A tryptophan, set in a helix among glutamate, lysine and serine neighbours, is the landmark of the site we are studying on the Sll1863 protein of Cyanophyceae. A second helical stretch and a loop near the amino terminus complete the surface. Our binder is a nanobody. All the structures and binding effects we discuss are computed, and none is measured.

Here is the target: MSNPTTMSAQEKEAYKEKVKAKIDQLNAHIDQMSAEAREKTADANINYQRTMKELQAQRDALMGKWQDLQQSGEAAWDELQAGLEKSWSELANTFEQIKKQF

Here is the starting nanobody: EVQLLESGGGEVQPGGSLRLSCAASGFTVGTWRMSWYRQAPGKQREWVSTIFIFDFPHYAESVKGRFTISRDNAKNTLYLQMSSLRAEDTAVYYCAKNTNGGDPTLPSSVDYWGQGTLVTVKP

The two are predicted to dock like this:
Amino acid sequence: MSNPTTMSAQEKEAYKEKVKAKIDQLNAHIDQMSAEAREKTADANINYQRTMKELQAQRDALMGKWQDLQQSGEAAWDELQAGLEKSWSELANTFEQIKKQF
Amino acid sequence: EVQLLESGGGEVQPGGSLRLSCAASGFTVGTWRMSWYRQAPGKQREWVSTIFIFDFPHYAESVKGRFTISRDNAKNTLYLQMSSLRAEDTAVYYCAKNTNGGDPTLPSSVDYWGQGTLVTVKP
Repeated sequence: MSNPTTMSAQEKEAYKEKVKAKIDQLNAHIDQMSAEAREKTADANINYQRTMKELQAQRDALMGKWQDLQQSGEAAWDELQAGLEKSWSELANTFEQIKKQF
Repeated sequence: EVQLLESGGGEVQPGGSLRLSCAASGFTVGTWRMSWYRQAPGKQREWVSTIFIFDFPHYAESVKGRFTISRDNAKNTLYLQMSSLRAEDTAVYYCAKNTNGGDPTLPSSVDYWGQGTLVTVKP
């Protein structure tokens, strides 16, 4: 019998649907911020562009972990879920820092 | 400093409903796994529910379908909506901030505990 705390196959699919929805929202926000970055002054634009490149790198790392989770087997799920969630938390914190600075 | 302040406990008749709240400070609720645990007199603290970072809820079998975990990131607050309450739900309920690894059903996964709020379901 499976561990009662282990997600079922149906729960894993529902989790993936919630992740996809959040990733779609993230991508839309990053695209909007990238467009806004082009309107900054030269000095502010350089710092904002650097921060935006860092945010995009974090998004790319997150997308890699998301791809791994979608392809995961049963044995790797818990590690991949934890890694995805950590990557999301780091990216969300960077997002909040940008909103406060700019 | 991290603080978790529960409220909303009280006495209720069987079949009744309560909503527990947990106001958090010192961290952002939406970026961590958050849980509810409960402890009945003379028993070990047991897991009730966890909400994962992508707002996916998970429940102990004994409460599934009756309890709903949620959070409001604008208010930095975690909730537990309890319905169809039974005598065996009588306990002190604890809000918890979990680590983002490990098994959230284990108390060892908890970084910070709230002080608890008492829920009494009359026999």

We number each chain sequentially, without an antibody scheme. In the starting model, the binder's CDR2 loop spans both helical stretches. Its Phe54 lies against the target's tryptophan, Trp88, along with Tyr15, Val19, Lys22, Leu84 and Glu85, while binder Asp55 forms a salt bridge with target Lys22. Each candidate carries a binder mutation made on the best design so far and is compared with that design.

Arg33, in the binder's CDR1, forms a salt bridge with target Glu85. Is the predicted effect of Arg33Val on affinity positive, negative, or null? Negative. The model no longer places the binder with confidence, so there are no new contacts to read. Valine is short and uncharged, and losing the charge pair is the likely cost. We keep arginine.

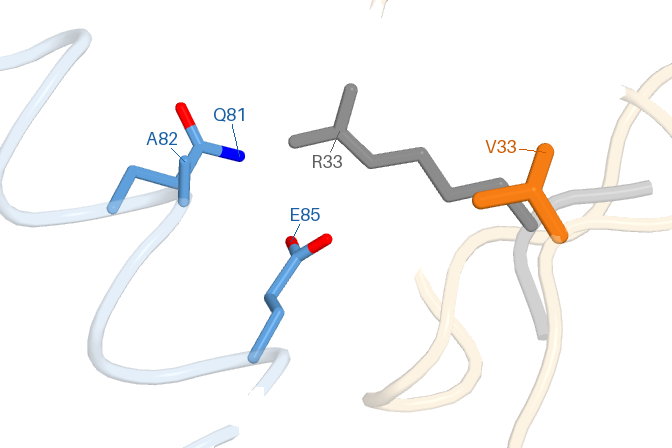
Arg33Val is shown with the old side chain in gray, the new one in orange, and target Gln81, Ala82 and Glu85 in blue. Each close-up shows one of several predicted models, with close polar atoms joined by dashes; the text goes by what most predictions agree on, which may be fewer bonds.

Binder Phe56, in CDR2, rests against target Met7, Glu11, Ala14, Tyr15 and Lys18. Does Phe56Thr make this a better binder? No, it is predicted to be a worse one. No reliable arrangement of the complex emerges. A small polar side chain probably cannot cover the patch that the ring spans, and phenylalanine stays.

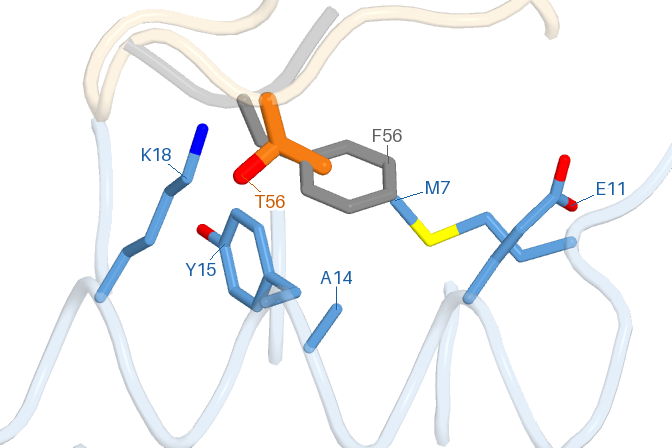
Phe56Thr is shown beside target Met7, Glu11, Ala14, Tyr15 and Lys18.

Asn100, in the binder's CDR3, has no lasting contact with the target. Can you tell me whether Asn100Tyr improves affinity? Yes, predicted affinity improves. The tyrosine lies against target Glu85 and Lys86 and forms a hydrogen bond to Ser89. Charged side chains have hydrocarbon stems, and a ring seems large enough to reach and cover them. This candidate becomes the best design so far.

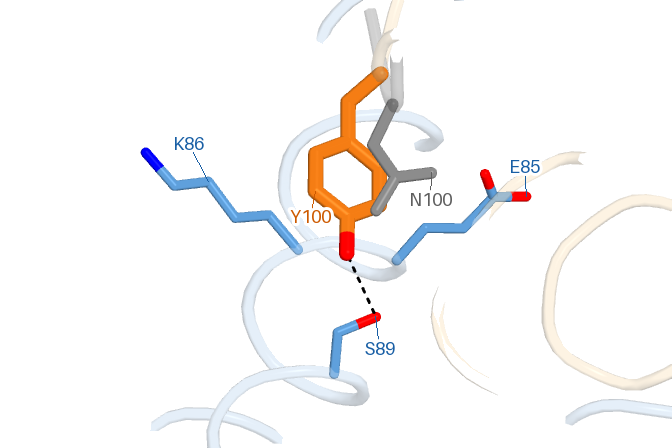
Asn100Tyr is shown with target Glu85, Lys86 and Ser89.

Back in CDR1, binder Thr31 touches target Ser89 and makes a backbone hydrogen bond to it. Is the effect of Thr31Ile positive, negative, or null? Negative, by prediction. The hydrogen bond survives, but isoleucine leans on target Ala92 instead of Ser89, and binder Phe52 gains contact with target Gln81. A purely hydrophobic group may be a poorer neighbour for the serine, though the contacts do not settle this. Threonine stays.

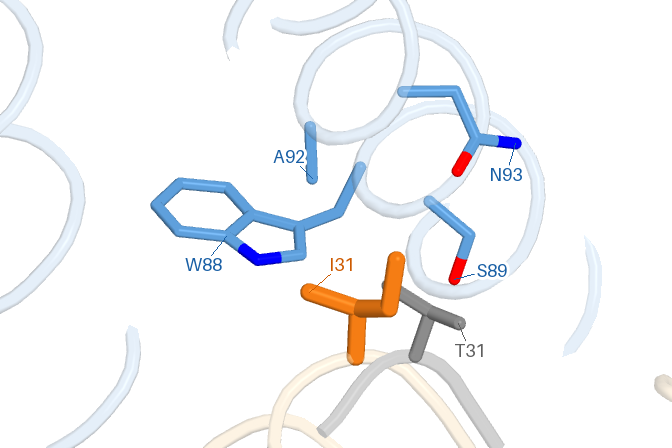
Thr31Ile appears alongside target Trp88, Ser89, Ala92 and Asn93.

Binder Phe52, in CDR2, sits against target Met7. Does Phe52His give us a better binder? No, the prediction is a far worse one, with no dependable placement on the target. Histidine keeps a ring, but a smaller and more polar one, which presumably suits methionine's greasy side chain poorly. We retain phenylalanine.

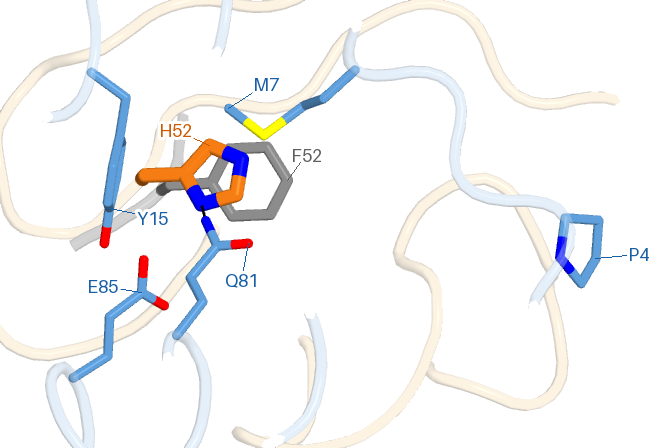
Phe52His is drawn with target Pro4, Met7, Tyr15, Gln81 and Glu85.

Return to binder Tyr100, which covers target Glu85 and Lys86 and hydrogen-bonds to Ser89. Would you say that Tyr100Asp improves affinity? No, computed affinity drops. Aspartate only grazes target Ala82 and Lys86. Binder Thr31 also stops packing against target Ser89, and a salt bridge gained between framework Lys64 and target Glu11 does not compensate. The missing ring is the likely cause, perhaps compounded by a negative charge near target Glu85. Tyrosine stays.

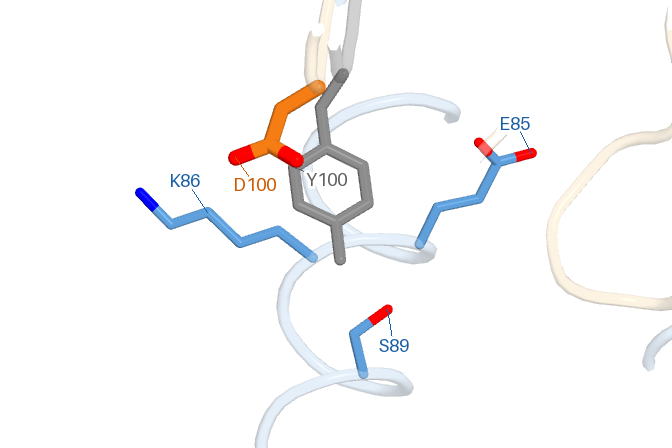
Tyr100Asp is shown beside target Glu85, Lys86 and Ser89.

Binder Thr31 still has its packing and backbone hydrogen bond with target Ser89. Is the effect of Thr31Pro positive, negative, or null? Strongly negative, the calculation says, and it finds no convincing bound arrangement. Proline restricts the backbone and lacks an amide hydrogen, so it may disturb the loop geometry behind that bond. We set this candidate aside.

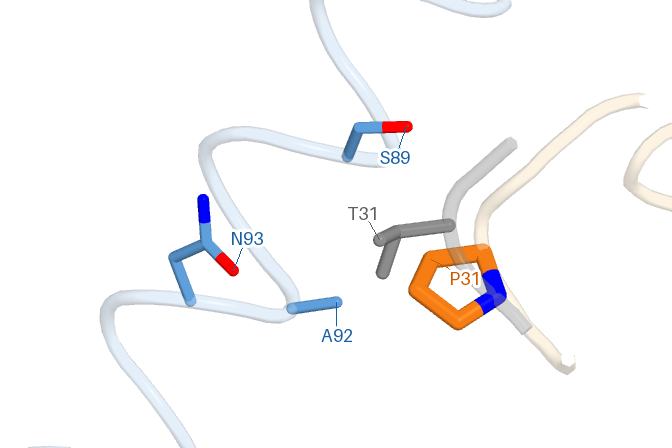
Thr31Pro appears with target Ser89, Ala92 and Asn93.

Consider binder Phe56 again, on its patch of target Met7, Glu11, Ala14, Tyr15 and Lys18. Does Phe56Asn make a better binder? No, a much worse one is predicted, and its position on the target is uncertain. Like threonine, asparagine is small and polar, which suggests that this patch needs a broad nonpolar face. The best design so far is unchanged.

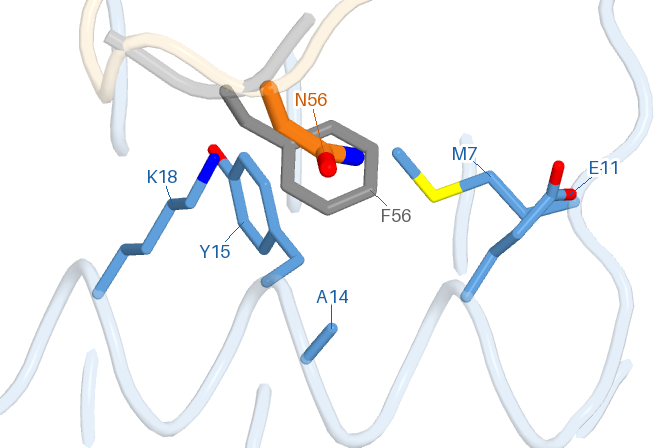
Phe56Asn is drawn among target Met7, Glu11, Ala14, Tyr15 and Lys18.

Stay with that phenylalanine and the same target neighbours. Could you tell me whether Phe56Tyr improves affinity? No, predicted affinity is about steady. Tyrosine touches the same residues. Elsewhere, binder Phe52 picks up target Gln81, while binder His58 loses a hydrogen bond to target Glu11. The ring appears to do the work, with the hydroxyl adding no net benefit, so we continue with phenylalanine.

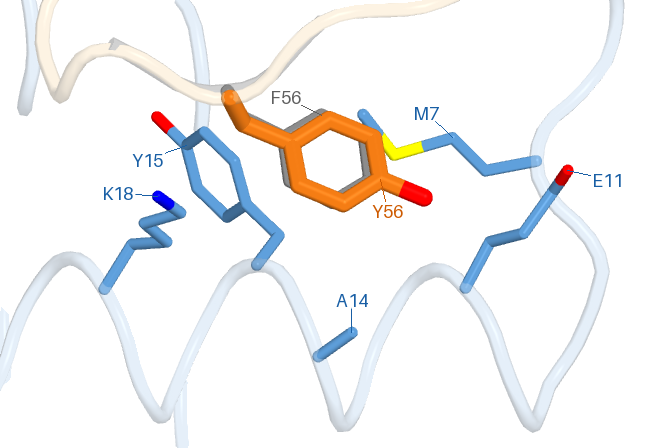
Phe56Tyr is shown with target Met7, Glu11, Ala14, Tyr15 and Lys18.

In CDR3, binder Tyr100 meets target Glu85, Lys86 and Ser89. Is the effect of Tyr100Thr positive, negative, or null? Negative, according to the model. Threonine merely brushes target Ala82 and Lys86, although binder Phe52 gains target Gln81. Since a neutral residue also falls short here, charge alone is unlikely to explain the aspartate result. Both probably lack the reach of the tyrosine, which we keep.

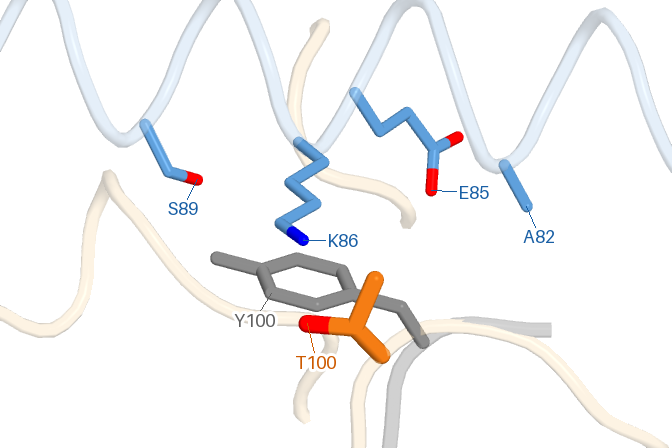
Tyr100Thr appears beside target Ala82, Glu85, Lys86 and Ser89.

Binder Phe56 stretches from target Met7 across Glu11, Ala14 and Tyr15 to Lys18. Does Phe56Leu make this a better binder? No, it is modelled as a worse one. Leucine holds on to target Tyr15 and Lys18 but loses the rest of the patch. Being hydrophobic is apparently not enough without the breadth of an aromatic ring. Phenylalanine remains.

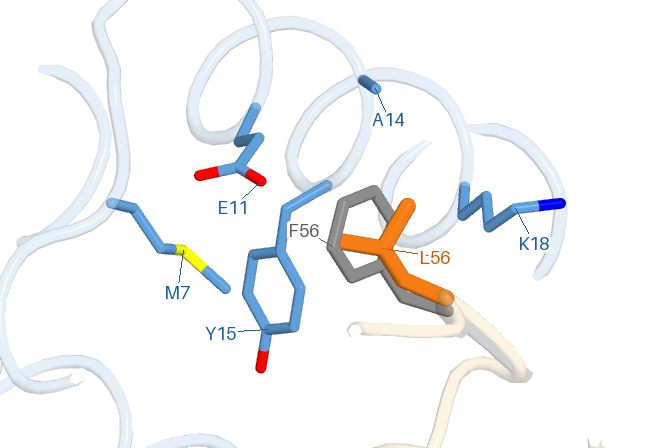
Phe56Leu is drawn with target Met7, Glu11, Ala14, Tyr15 and Lys18.

Binder Ile53, in CDR2, nestles against target Glu85 and Trp88. Can you say whether Ile53Val improves affinity? Yes, computed affinity improves. Valine keeps both partners, and neighbouring binder Phe52 gains contact with target Gln81. Removing one carbon may let the loop settle more comfortably. That is tentative, because the same added contact also appears in candidates that fare worse. The best design so far now carries Asn100Tyr+Ile53Val.

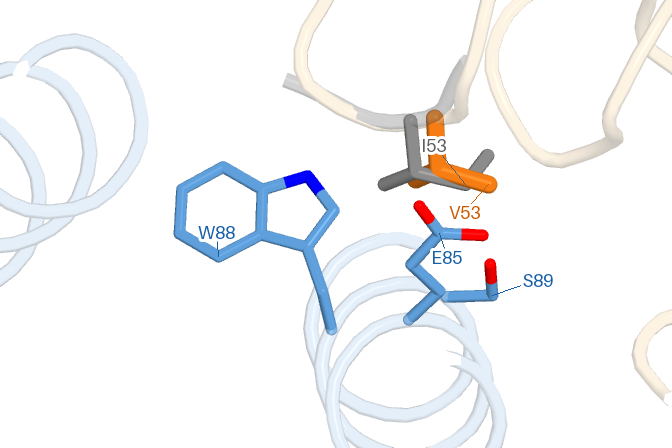
Ile53Val is shown against target Glu85, Trp88 and Ser89.

Further along CDR2, binder His58 leans on target Met7. Is the effect of His58Ile positive, negative, or null? Positive, in the prediction. Yet isoleucine makes only glancing contact with target Thr6, Met7 and Glu11, so the contacts do not explain the gain. A nonpolar, beta-branched residue might support the local binder structure. We carry it forward, making Asn100Tyr+Ile53Val+His58Ile the best design so far.

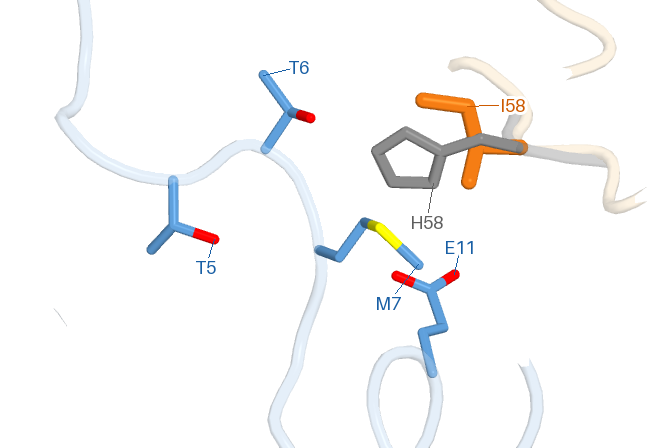
His58Ile appears with target Thr5, Thr6, Met7 and Glu11.

Binder Tyr100 continues to lie on target Glu85 and Lys86, with its hydrogen bond to Ser89. Does Tyr100Phe make a better binder? No, it is predicted to be much the same. Phenylalanine rests against all of those residues without the hydrogen bond. This comparison isolates the hydroxyl and suggests that the ring supplies most of the benefit. We stay with tyrosine.

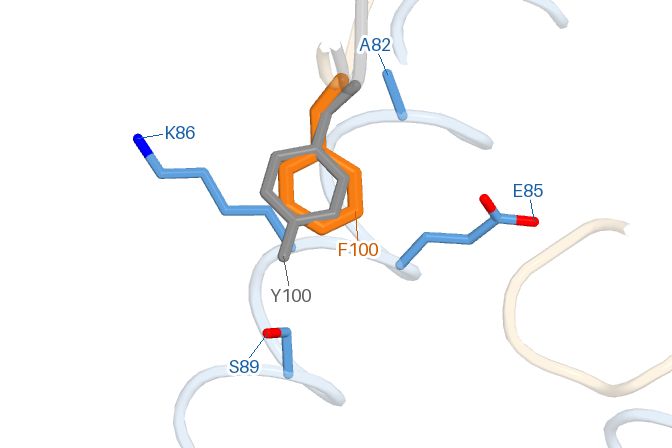
Tyr100Phe is drawn beside target Ala82, Glu85, Lys86 and Ser89.

Leu106, also in the binder's CDR3, makes no consistent contact with the target. Would you expect Leu106His to improve affinity? No, modelled affinity is essentially steady. Histidine finds no regular partner either, so the position probably lies outside the working interface. Leucine is retained.

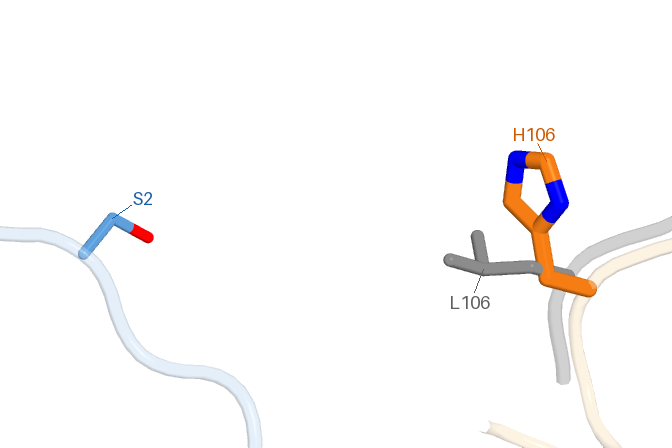
Leu106His is shown with target Ser2.

Look again at binder Thr31, touching target Ser89 and joined to it by a backbone hydrogen bond. Is the effect of Thr31Glu positive, negative, or null? Roughly null, as computed. Glutamate preserves both interactions. Taken with isoleucine and proline, this suggests that quite different polar side chains can serve if both links to the serine survive. We keep threonine.

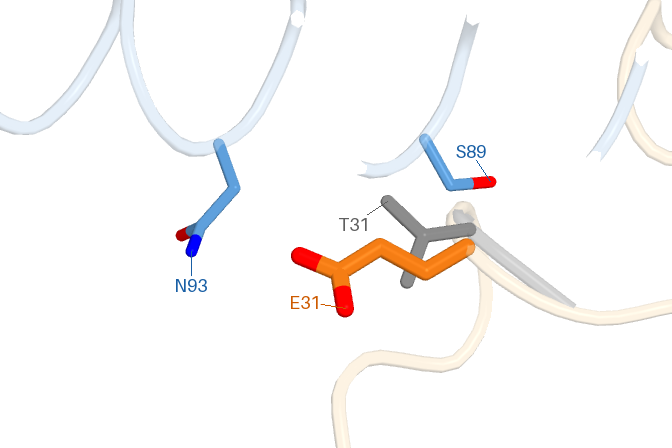
Thr31Glu appears beside target Ser89 and Asn93.

Binder Val53 is in contact with target Glu85 and Trp88. Does Val53Glu make this a better binder? No, the prediction is a far worse one. Glutamate still touches target Glu85 and adds a hydrogen bond to Ser89, but it leaves Trp88. Binder Tyr100 also loses its packing against target Glu85 and its bond to Ser89. An acid beside another acid, in place of a nonpolar contact with tryptophan, plausibly unsettles this whole region. Valine stays.

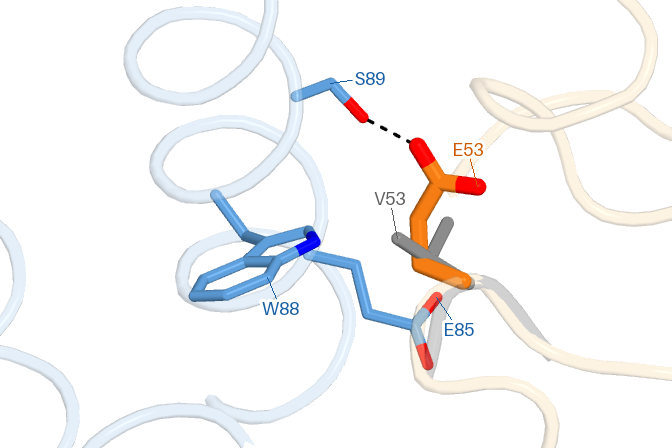
Val53Glu is drawn with target Glu85, Trp88 and Ser89.

Binder Phe52 now lies against target Met7, Gln81 and Glu85. Can you tell me whether Phe52Arg improves affinity? No, predicted affinity drops sharply, and the model offers no trustworthy placement. You might imagine arginine pairing with target Glu85, but binder Arg33 already does that. As with histidine, the likely problem is the loss of a nonpolar ring. We keep phenylalanine.

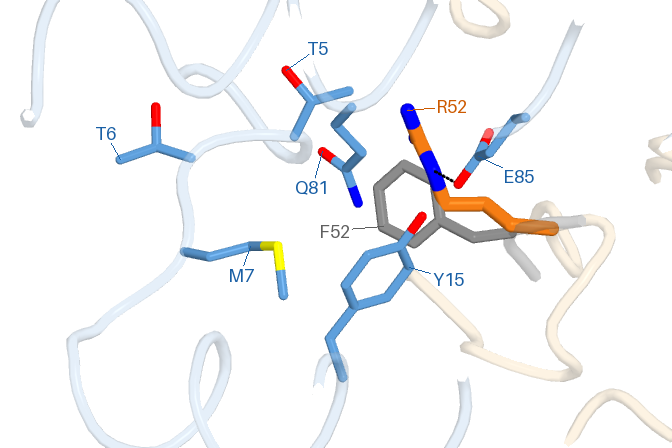
Phe52Arg is shown among target Thr5, Thr6, Met7, Tyr15, Gln81 and Glu85.

The best design overall is therefore Asn100Tyr+Ile53Val+His58Ile. It is predicted to be a far better binder than the starting nanobody, and its interface is modelled with confidence.

Here is its sequence: EVQLLESGGGEVQPGGSLRLSCAASGFTVGTWRMSWYRQAPGKQREWVSTIFVFDFPIYAESVKGRFTISRDNAKNTLYLQMSSLRAEDTAVYYCAKNTYGGDPTLPSSVDYWGQGTLVTVKP

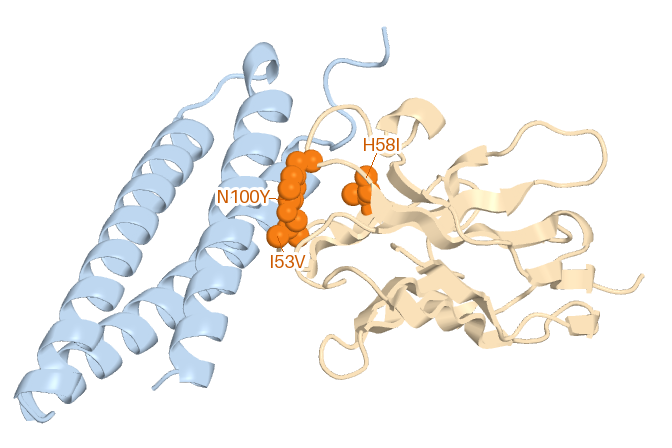
The whole final complex is shown with the target in pale blue, the binder in pale orange, and the side chains of Asn100Tyr+Ile53Val+His58Ile as orange spheres.

So what does this target want from a binder? The predictions favor an aromatic CDR2. That means phenylalanine at binder position 52, against target Met7, Gln81 and Glu85, and phenylalanine or tyrosine at 56, on the patch around target Tyr15. At binder position 53 they favor a compact hydrophobic residue against target Trp88, with valine ahead of isoleucine. Isoleucine is preferred to histidine at 58, for reasons that remain unclear. Binder Phe54 bridges the helices and Asp55 pairs with target Lys22, though no candidate tests either.

Outside CDR2, the predictions favor tyrosine or phenylalanine at binder position 100, over target Glu85 and Lys86, and arginine at 33 to pair with that glutamate. Threonine or glutamate at binder position 31 maintains the contacts with target Ser89, while 106 accepts leucine or histidine alike. They weigh against short side chains at 100, non-aromatic ones at 56, valine at 33 and isoleucine at 31. The largest predicted losses come from proline at 31, histidine or arginine at 52, glutamate at 53 and asparagine at 56. Even on a surface this rich in charged residues, the models mostly favor well-fitted nonpolar contacts, flanked by salt bridges.